The target is a Fur family transcriptional regulator from Alphaproteobacteria.

Target sequence: MKQVGFAQHDHDACIARAMASAEAYCADNQLRFTPARRRVLEILLEEHRALGAYEVLERLKQEGRGSQPPVAYRCLDFLVTHGFVHRIERLNAFIACLQPHANHFPAFLICRVCDSVAETTSSPSKGLLGSAAKAAGFVIEQTVVEAVGICPDCRDSGVPS

Starting minibinder sequence: SEFDIDDEELEEVIEILIEKGAVDATVYIRLSDGSTLIIKVYINPDDGDIYFDITIYEKPRKN

All structures and binding outcomes described here come from computational prediction, not measurement.

## Candidate 1

Ala25→Leu/Arg30→Lys/Ser32→Asn is expected to be a weaker binder than the starting design, which remains the current lead. The changes lie in or just beyond the binder's first strand, which pairs with a target strand. Originally Ala25 rests against target Ala147, while Arg30 and Ser32 form backbone hydrogen bonds with target Glu141, Gln142 and Val139. The candidate has no reliable placement, so the cause is unresolved.

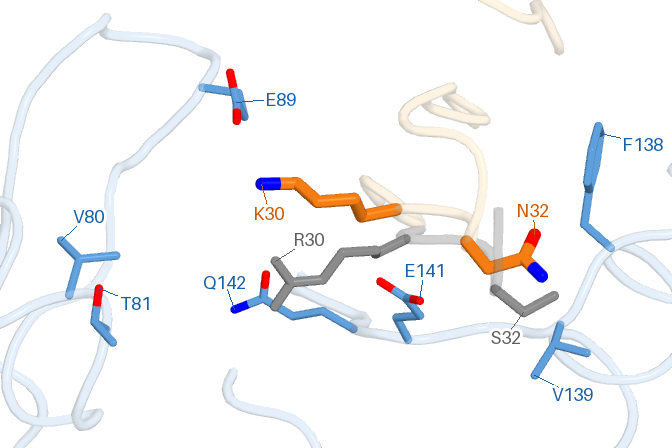
Arg30→Lys and Ser32→Asn near target Val139, Glu141 and Gln142, with old side chains gray, new ones orange and target residues blue. Here and below, any dashes link polar atoms that lie close in one sampled model; the discussion ignores those that don't recur across predictions.

## Candidate 2

Tyr28→Leu/Leu31→Ala scores below the current lead. On the binder's first strand, Tyr28 lies against target His86, Glu89 and Glu146, and Leu31 against target Phe138 and Ile140. Both replacements are smaller and may cover these surfaces less well, although the modelled complex is too uncertain to show this.

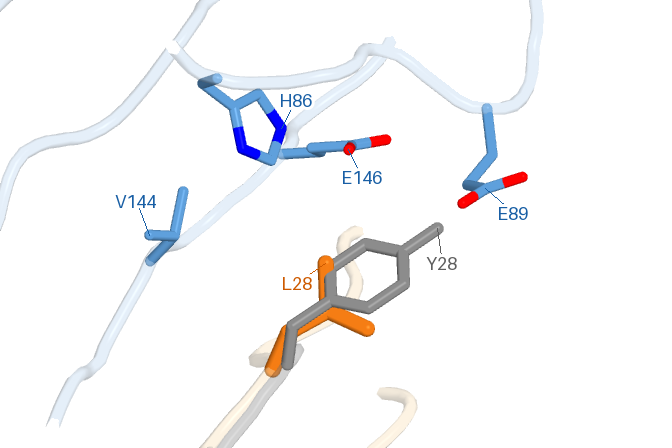
Tyr28→Leu with target His86, Glu89, Val144 and Glu146.

## Candidate 3

With Glu8→Thr/Tyr28→Arg/Ile39→Leu, the design is expected to be a weaker binder. Binder Glu8, in the helix, has no lasting target contact, whereas Ile39, in the second strand, meets target Leu129. Arginine at position 28 could in principle pair with the nearby target glutamates, but no dependable binding arrangement emerges.

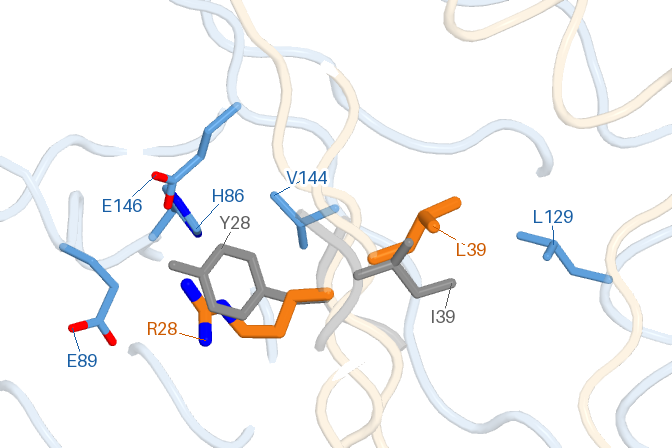
Tyr28→Arg and Ile39→Leu with target Glu89, Leu129 and Glu146.

## Candidate 4

Val27→Leu/Leu31→Phe/Lys62→Trp scores below the current lead. Binder Val27 sits against target Val145, and Lys62, near the chain's end, only grazes target Asp77 and Thr81. The larger side chains at 27 and 31 might crowd the paired strands, but the candidate's position is too uncertain to tell.

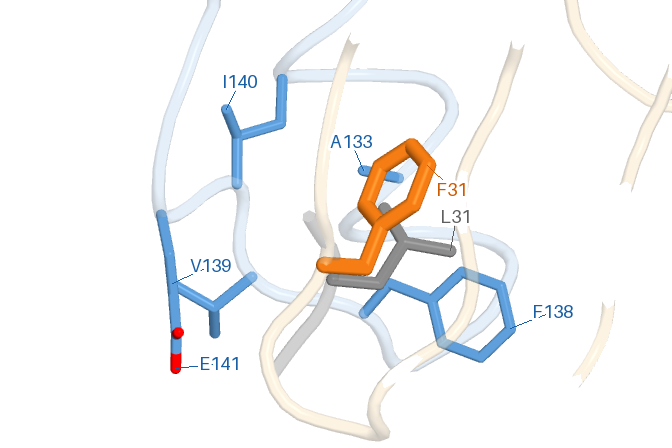
Leu31→Phe with target Phe138, Val139 and Ile140.

## Candidate 5

Ile29→Gln/Arg30→Lys/Ser32→Asn scores about level with the current lead and is not kept. Binder Gln29 gives up isoleucine's contact with target Leu129, still meets Ile140 and Thr143, and adds hydrogen bonds to Thr143 and the Leu128 backbone. Binder Lys30 keeps the strand pairing but loses a hydrogen bond to target Thr81 and packing against Gln142, while Asn32 reproduces serine's contacts. Since the last two changes are tolerated here, suspicion in candidate 1 falls on Ala25→Leu.

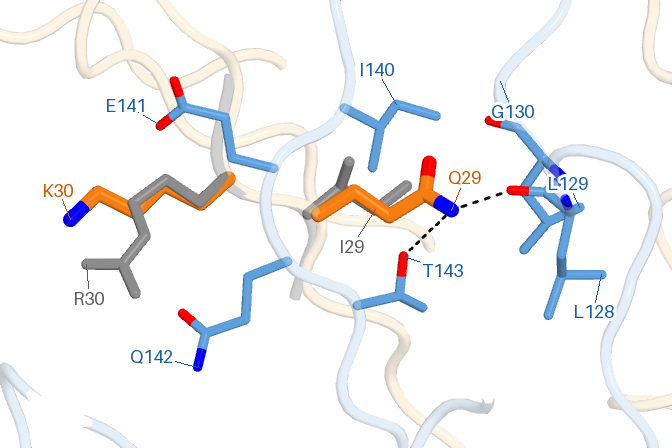
Ile29→Gln and Arg30→Lys with target Leu128, Ile140, Gln142 and Thr143.

## Candidate 6

For Tyr28→His/Asp33→Lys/Ser35→Thr, predicted binding is essentially unchanged, and the current lead stays. Histidine offers a smaller ring at binder position 28, while loop residue Asp33 and, marginally, second-strand Ser35 originally touch target Phe138. The candidate cannot be placed with confidence, so the tie is weak evidence of tolerance.

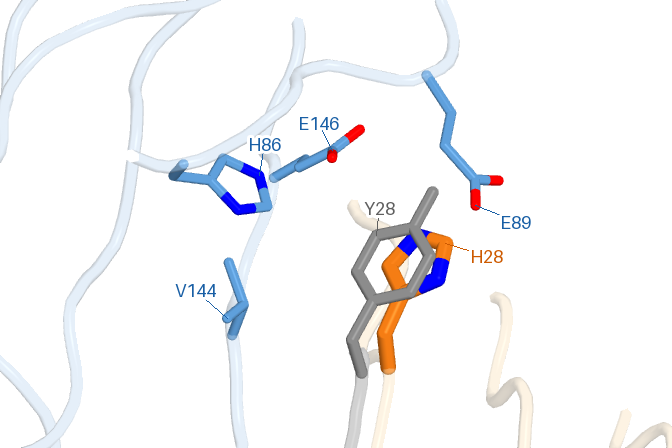
Tyr28→His with target His86, Glu89 and Glu146.

## Candidate 7

Phe3→Leu/Lys62→Gln scores on a par with the current lead and is set aside. Near the binder's N-terminus, Phe3 covers target Ala132, Ala133 and Phe138, whereas leucine only brushes Ala132. Binder Gln62 makes no persistent contact. New packing of binder Val27 against target Leu128, and of binder Leu37 against target Leu129, may offset the loss.

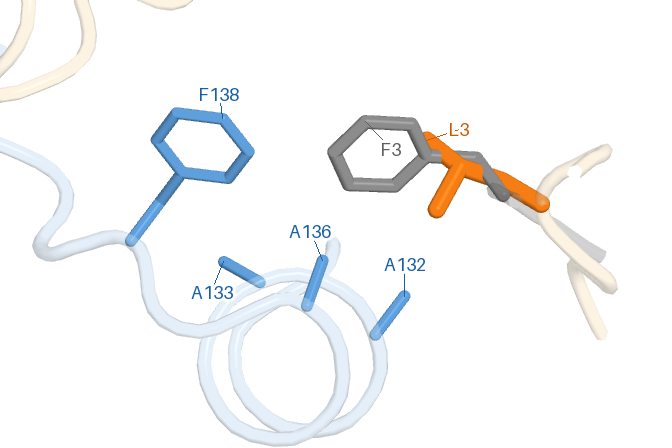
Phe3→Leu with target Ala132, Ala133 and Phe138.

## Candidate 8

A weaker binder is expected from Ala22→Pro/Ser35→Thr. Binder Ala22 touches target Ala147 just before the pairing strand begins. Proline restricts the backbone and lacks an amide hydrogen, which could disturb entry into that strand. With no reliable pose and a second change present, this remains conjecture.

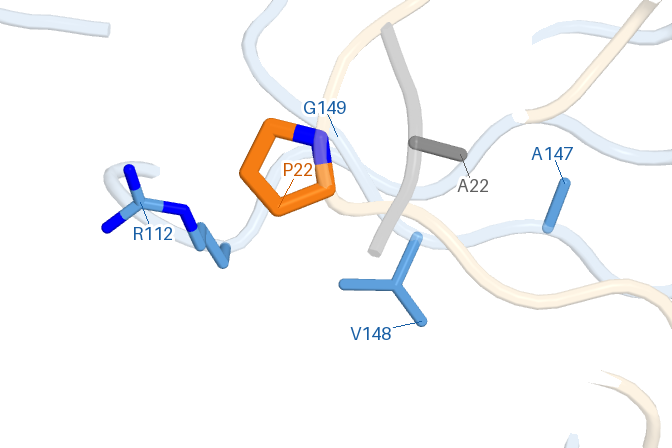
Ala22→Pro, laid onto the earlier design's pose, with target Ala147, Val148 and Gly149.

## Candidate 9

Tyr28→Arg/Arg30→Leu scores below the current lead. The binder loses the ring beside target His86, Glu89 and Glu146, and the long polar side chain that reaches target Thr81. No trustworthy complex is predicted. Both candidates with Arg28 fare poorly, though neither tests it alone.

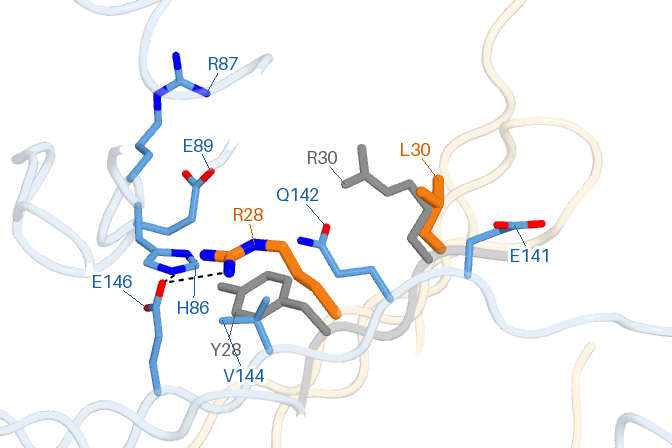
Tyr28→Arg and Arg30→Leu with target Glu89, Glu141, Gln142 and Glu146.

## Candidate 10

Asp24→Glu/Tyr28→Phe/Ser32→Asn is expected to be a stronger binder and becomes the current lead. All three binder positions keep their backbone hydrogen bonds, to target Val148, Val144 and Val139 respectively. Phe28 still lies against target Glu89 and Glu146 but leaves His86, suggesting that tyrosine's hydroxyl is dispensable. Binder Glu9 gains contacts with target Leu129 and Ser131, while binder residues 22–24 lose packing against target Ala147 and Val148. These contacts do not clearly explain the gain.

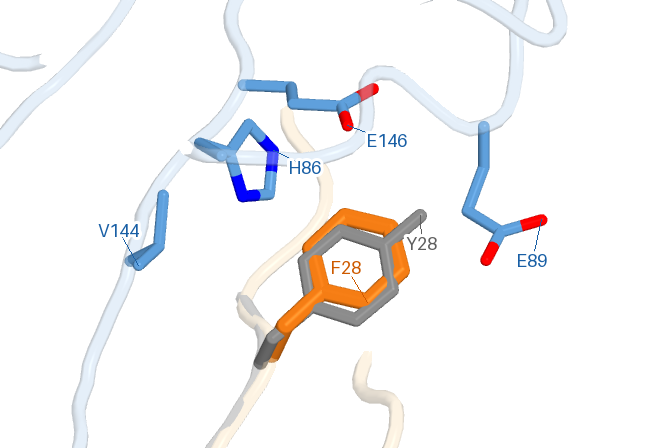
Tyr28→Phe with target His86, Glu89, Val144 and Glu146.

## Candidate 11

Val23→Glu/Tyr57→Arg scores above the current lead and replaces it. At the start of the binder's first strand, Val23 only skims target Val148. Glu23 bonds to that residue's backbone, meets Gly149 and forms a salt bridge with target Arg112. In the binder's third strand, Arg57 pairs with target Glu89, where tyrosine had no stable contact. Complementary charge plausibly explains the gain, though the two contributions cannot be separated.

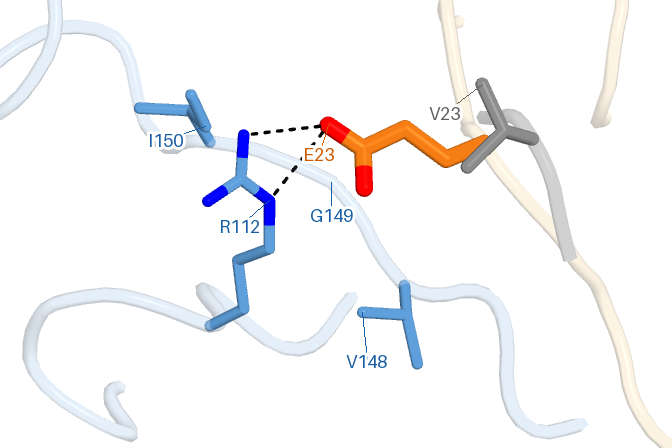
Val23→Glu with target Arg112, Val148 and Gly149.

## Candidate 12

Ile16→Leu/Glu24→Lys/Leu37→Lys is expected to be a weaker binder than the current lead. In that lead, binder Glu24 forms a salt bridge with target Arg90. Lysine keeps the Val148 contacts but loses the bridge and brings like charges together, a plausible penalty. Binder Leu16 meets target Pro124, and Lys37 drops a faint contact with target Leu129. Binder Val13 and Ile39 also lose their packing against target Leu128 and Leu129.

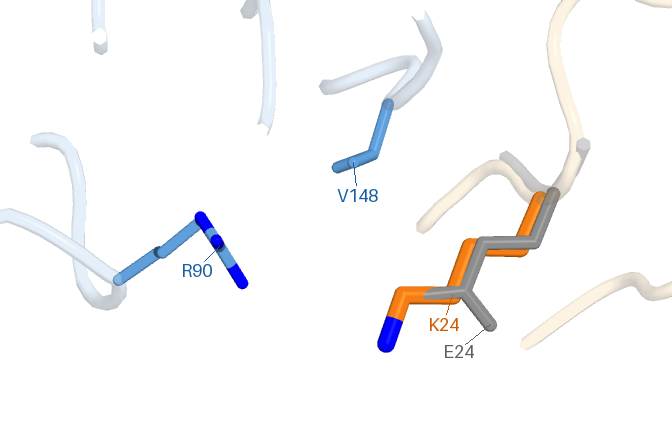
Glu24→Lys with target Arg90 and Val148.

## Candidate 13

Glu9→Met/Ala22→Ser/Ala25→Ser scores far below the current lead. Binder Glu9, in the helix, hydrogen-bonds to the side chain and backbone of target Ser131, which methionine is poorly equipped to do. The serines add polarity beside target Ala147, where binder Ala25 packs and Ala22 makes slight contact. Either effect could matter, but the predictions settle on no convincing pose.

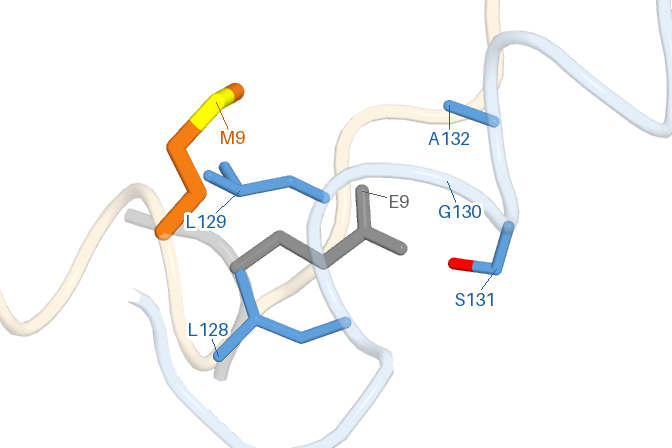
Glu9→Met with target Leu129, Gly130 and Ser131.

## Candidate 14

The design carrying Glu12→Trp/Ala25→Gly is expected to be a much weaker binder. On the binder's helix, Trp12 trades glutamate's contact with target Ser125 for broad packing against Phe105, Ala107, Ser123, Pro124 and Val145, plus a hydrogen bond to the Ser122 backbone. However, binder Gly25 scarcely reaches target Ala147, and binder Val13 and Ile39 lose contact with target Leu128 and Leu129. Glycine may loosen the strand, or tryptophan may displace the helix.

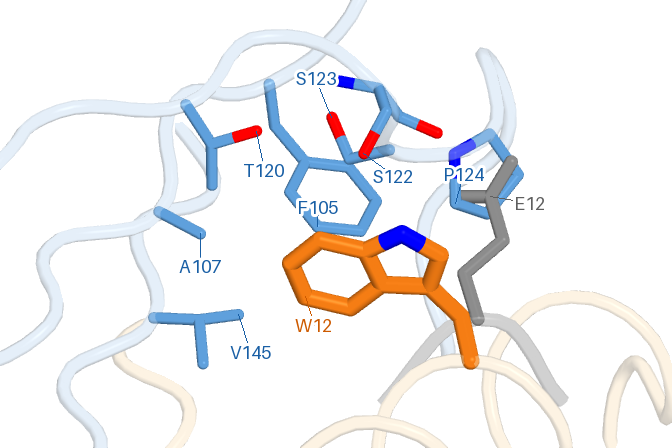
Glu12→Trp with target Phe105, Ala107, Pro124 and Val145.

## Candidate 15

Leu10→Thr/Ala25→Leu/Leu31→Phe falls far below the current lead in score. In the binder's helix, Thr10 loses leucine's contact with target Leu129. Binder Leu25 and Phe31 extend their packing to target Val145 and Val139 respectively, yet binder Glu9, Glu24 and Asn32 each lose an interaction. The added bulk may shift the paired strands, consistent with candidates 1 and 4, although neither enlargement is tested alone.

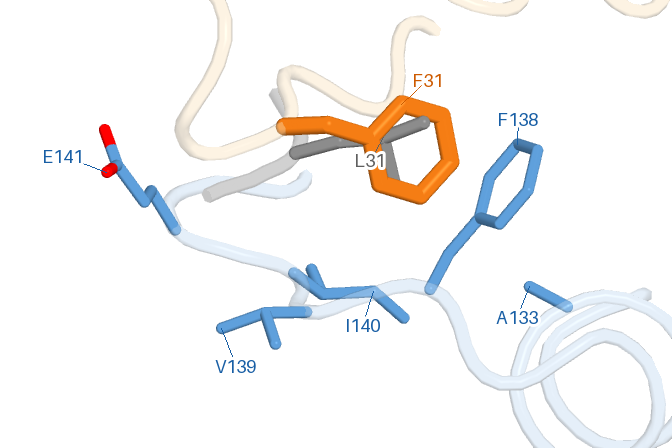
Leu31→Phe with target Phe138, Val139 and Ile140.

## Candidate 16

Asp4→Glu/Glu15→Arg/Ile16→Phe is expected to be a stronger binder and is adopted as the current lead. In the binder's helix, Ile16 only grazes the target, whereas Phe16 packs against target Ala107, Thr120, Ser123, Pro124 and Val145. Binder Lys20 gains hydrogen bonds to target Thr120 and Ser122, and binder Glu9 gains one to the Gly130 backbone, though binder Ile5, Glu12 and Leu31 lose some packing. Position 4 remains marginal and position 15 makes no steady contact, so the ring filling this patch is the likeliest explanation, albeit not an isolated one.

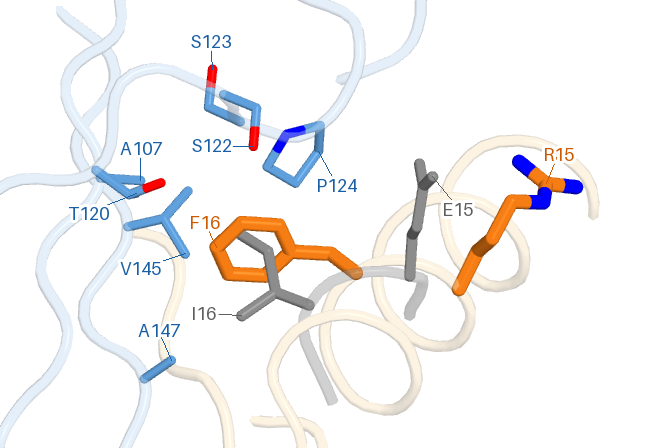
Ile16→Phe and Glu15→Arg with target Ala107, Thr120, Pro124 and Val145.

## Candidate 17

Leu17→Met/Gly21→Met/Arg30→Lys scores about the same as the current lead and is not retained. Binder position 17 stays off the target, and Met21, in the following loop, makes only glancing contacts. Binder Lys30 preserves the backbone pairing but loses arginine's salt bridge with target Glu141 and its packing against Gln142. As in candidate 5, these side-chain contacts appear dispensable.

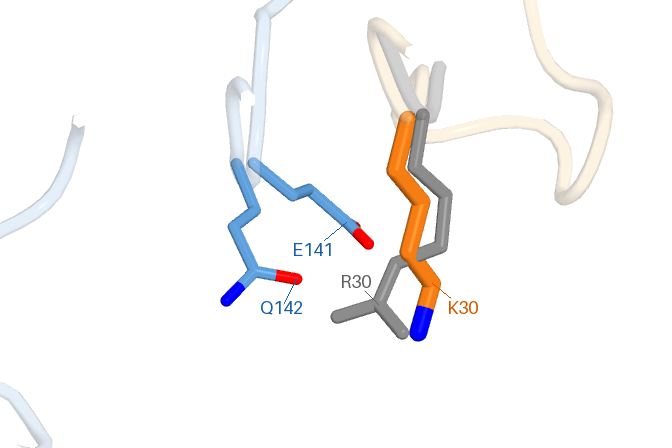
Arg30→Lys with target Glu141 and Gln142.

## Final design

Candidate 16 is the best overall, with a confidently modelled interface, and is expected to be a much stronger binder than the starting design. It carries Asp4→Glu/Glu15→Arg/Ile16→Phe/Val23→Glu/Asp24→Glu/Tyr28→Phe/Ser32→Asn/Tyr57→Arg.

Final sequence: SEFEIDDEELEEVIRFLIEKGAEEATVFIRLNDGSTLIIKVYINPDDGDIYFDITIREKPRKN

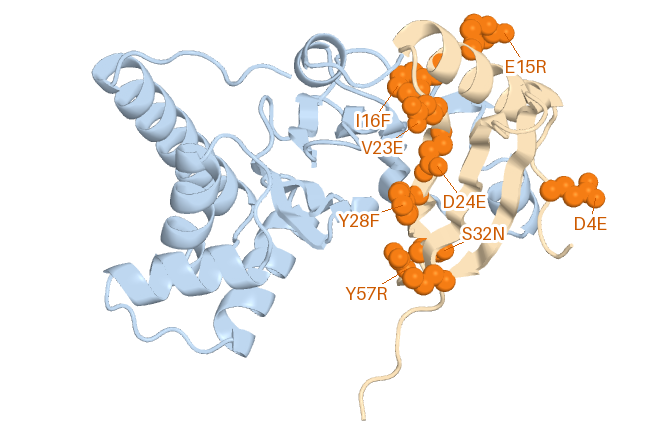
The final complex, with the target pale blue, the binder pale orange and side chains differing from the start as orange spheres.

## What the target favors

The predictions favor a binder whose residues 23–32 pair through the backbone with target Val139–Val148. Along this strand they favor alanine at 25, valine at 27, an aromatic ring at 28 and leucine at 31. Position 30 accepts arginine or lysine, and 32 serine or asparagine. Complementary charges flank the pairing: glutamates at binder 23 and 24 face target Arg112 and Arg90, and arginine at binder 57 faces target Glu89.

On the binder's helix, the predictions favor phenylalanine at 16 beside target Pro124 and Val145, with hydrogen-bonding side chains at 9 and 20 for target Ser131, Thr120 and Ser122.

Changes to avoid are replacing binder Ala25, resizing Leu31, and introducing proline at 22, lysine at 24, or leucine or arginine at 28. Each appears only alongside other changes, so these cautions are inferences. Extra local packing does not ensure better predicted binding when contacts elsewhere are lost.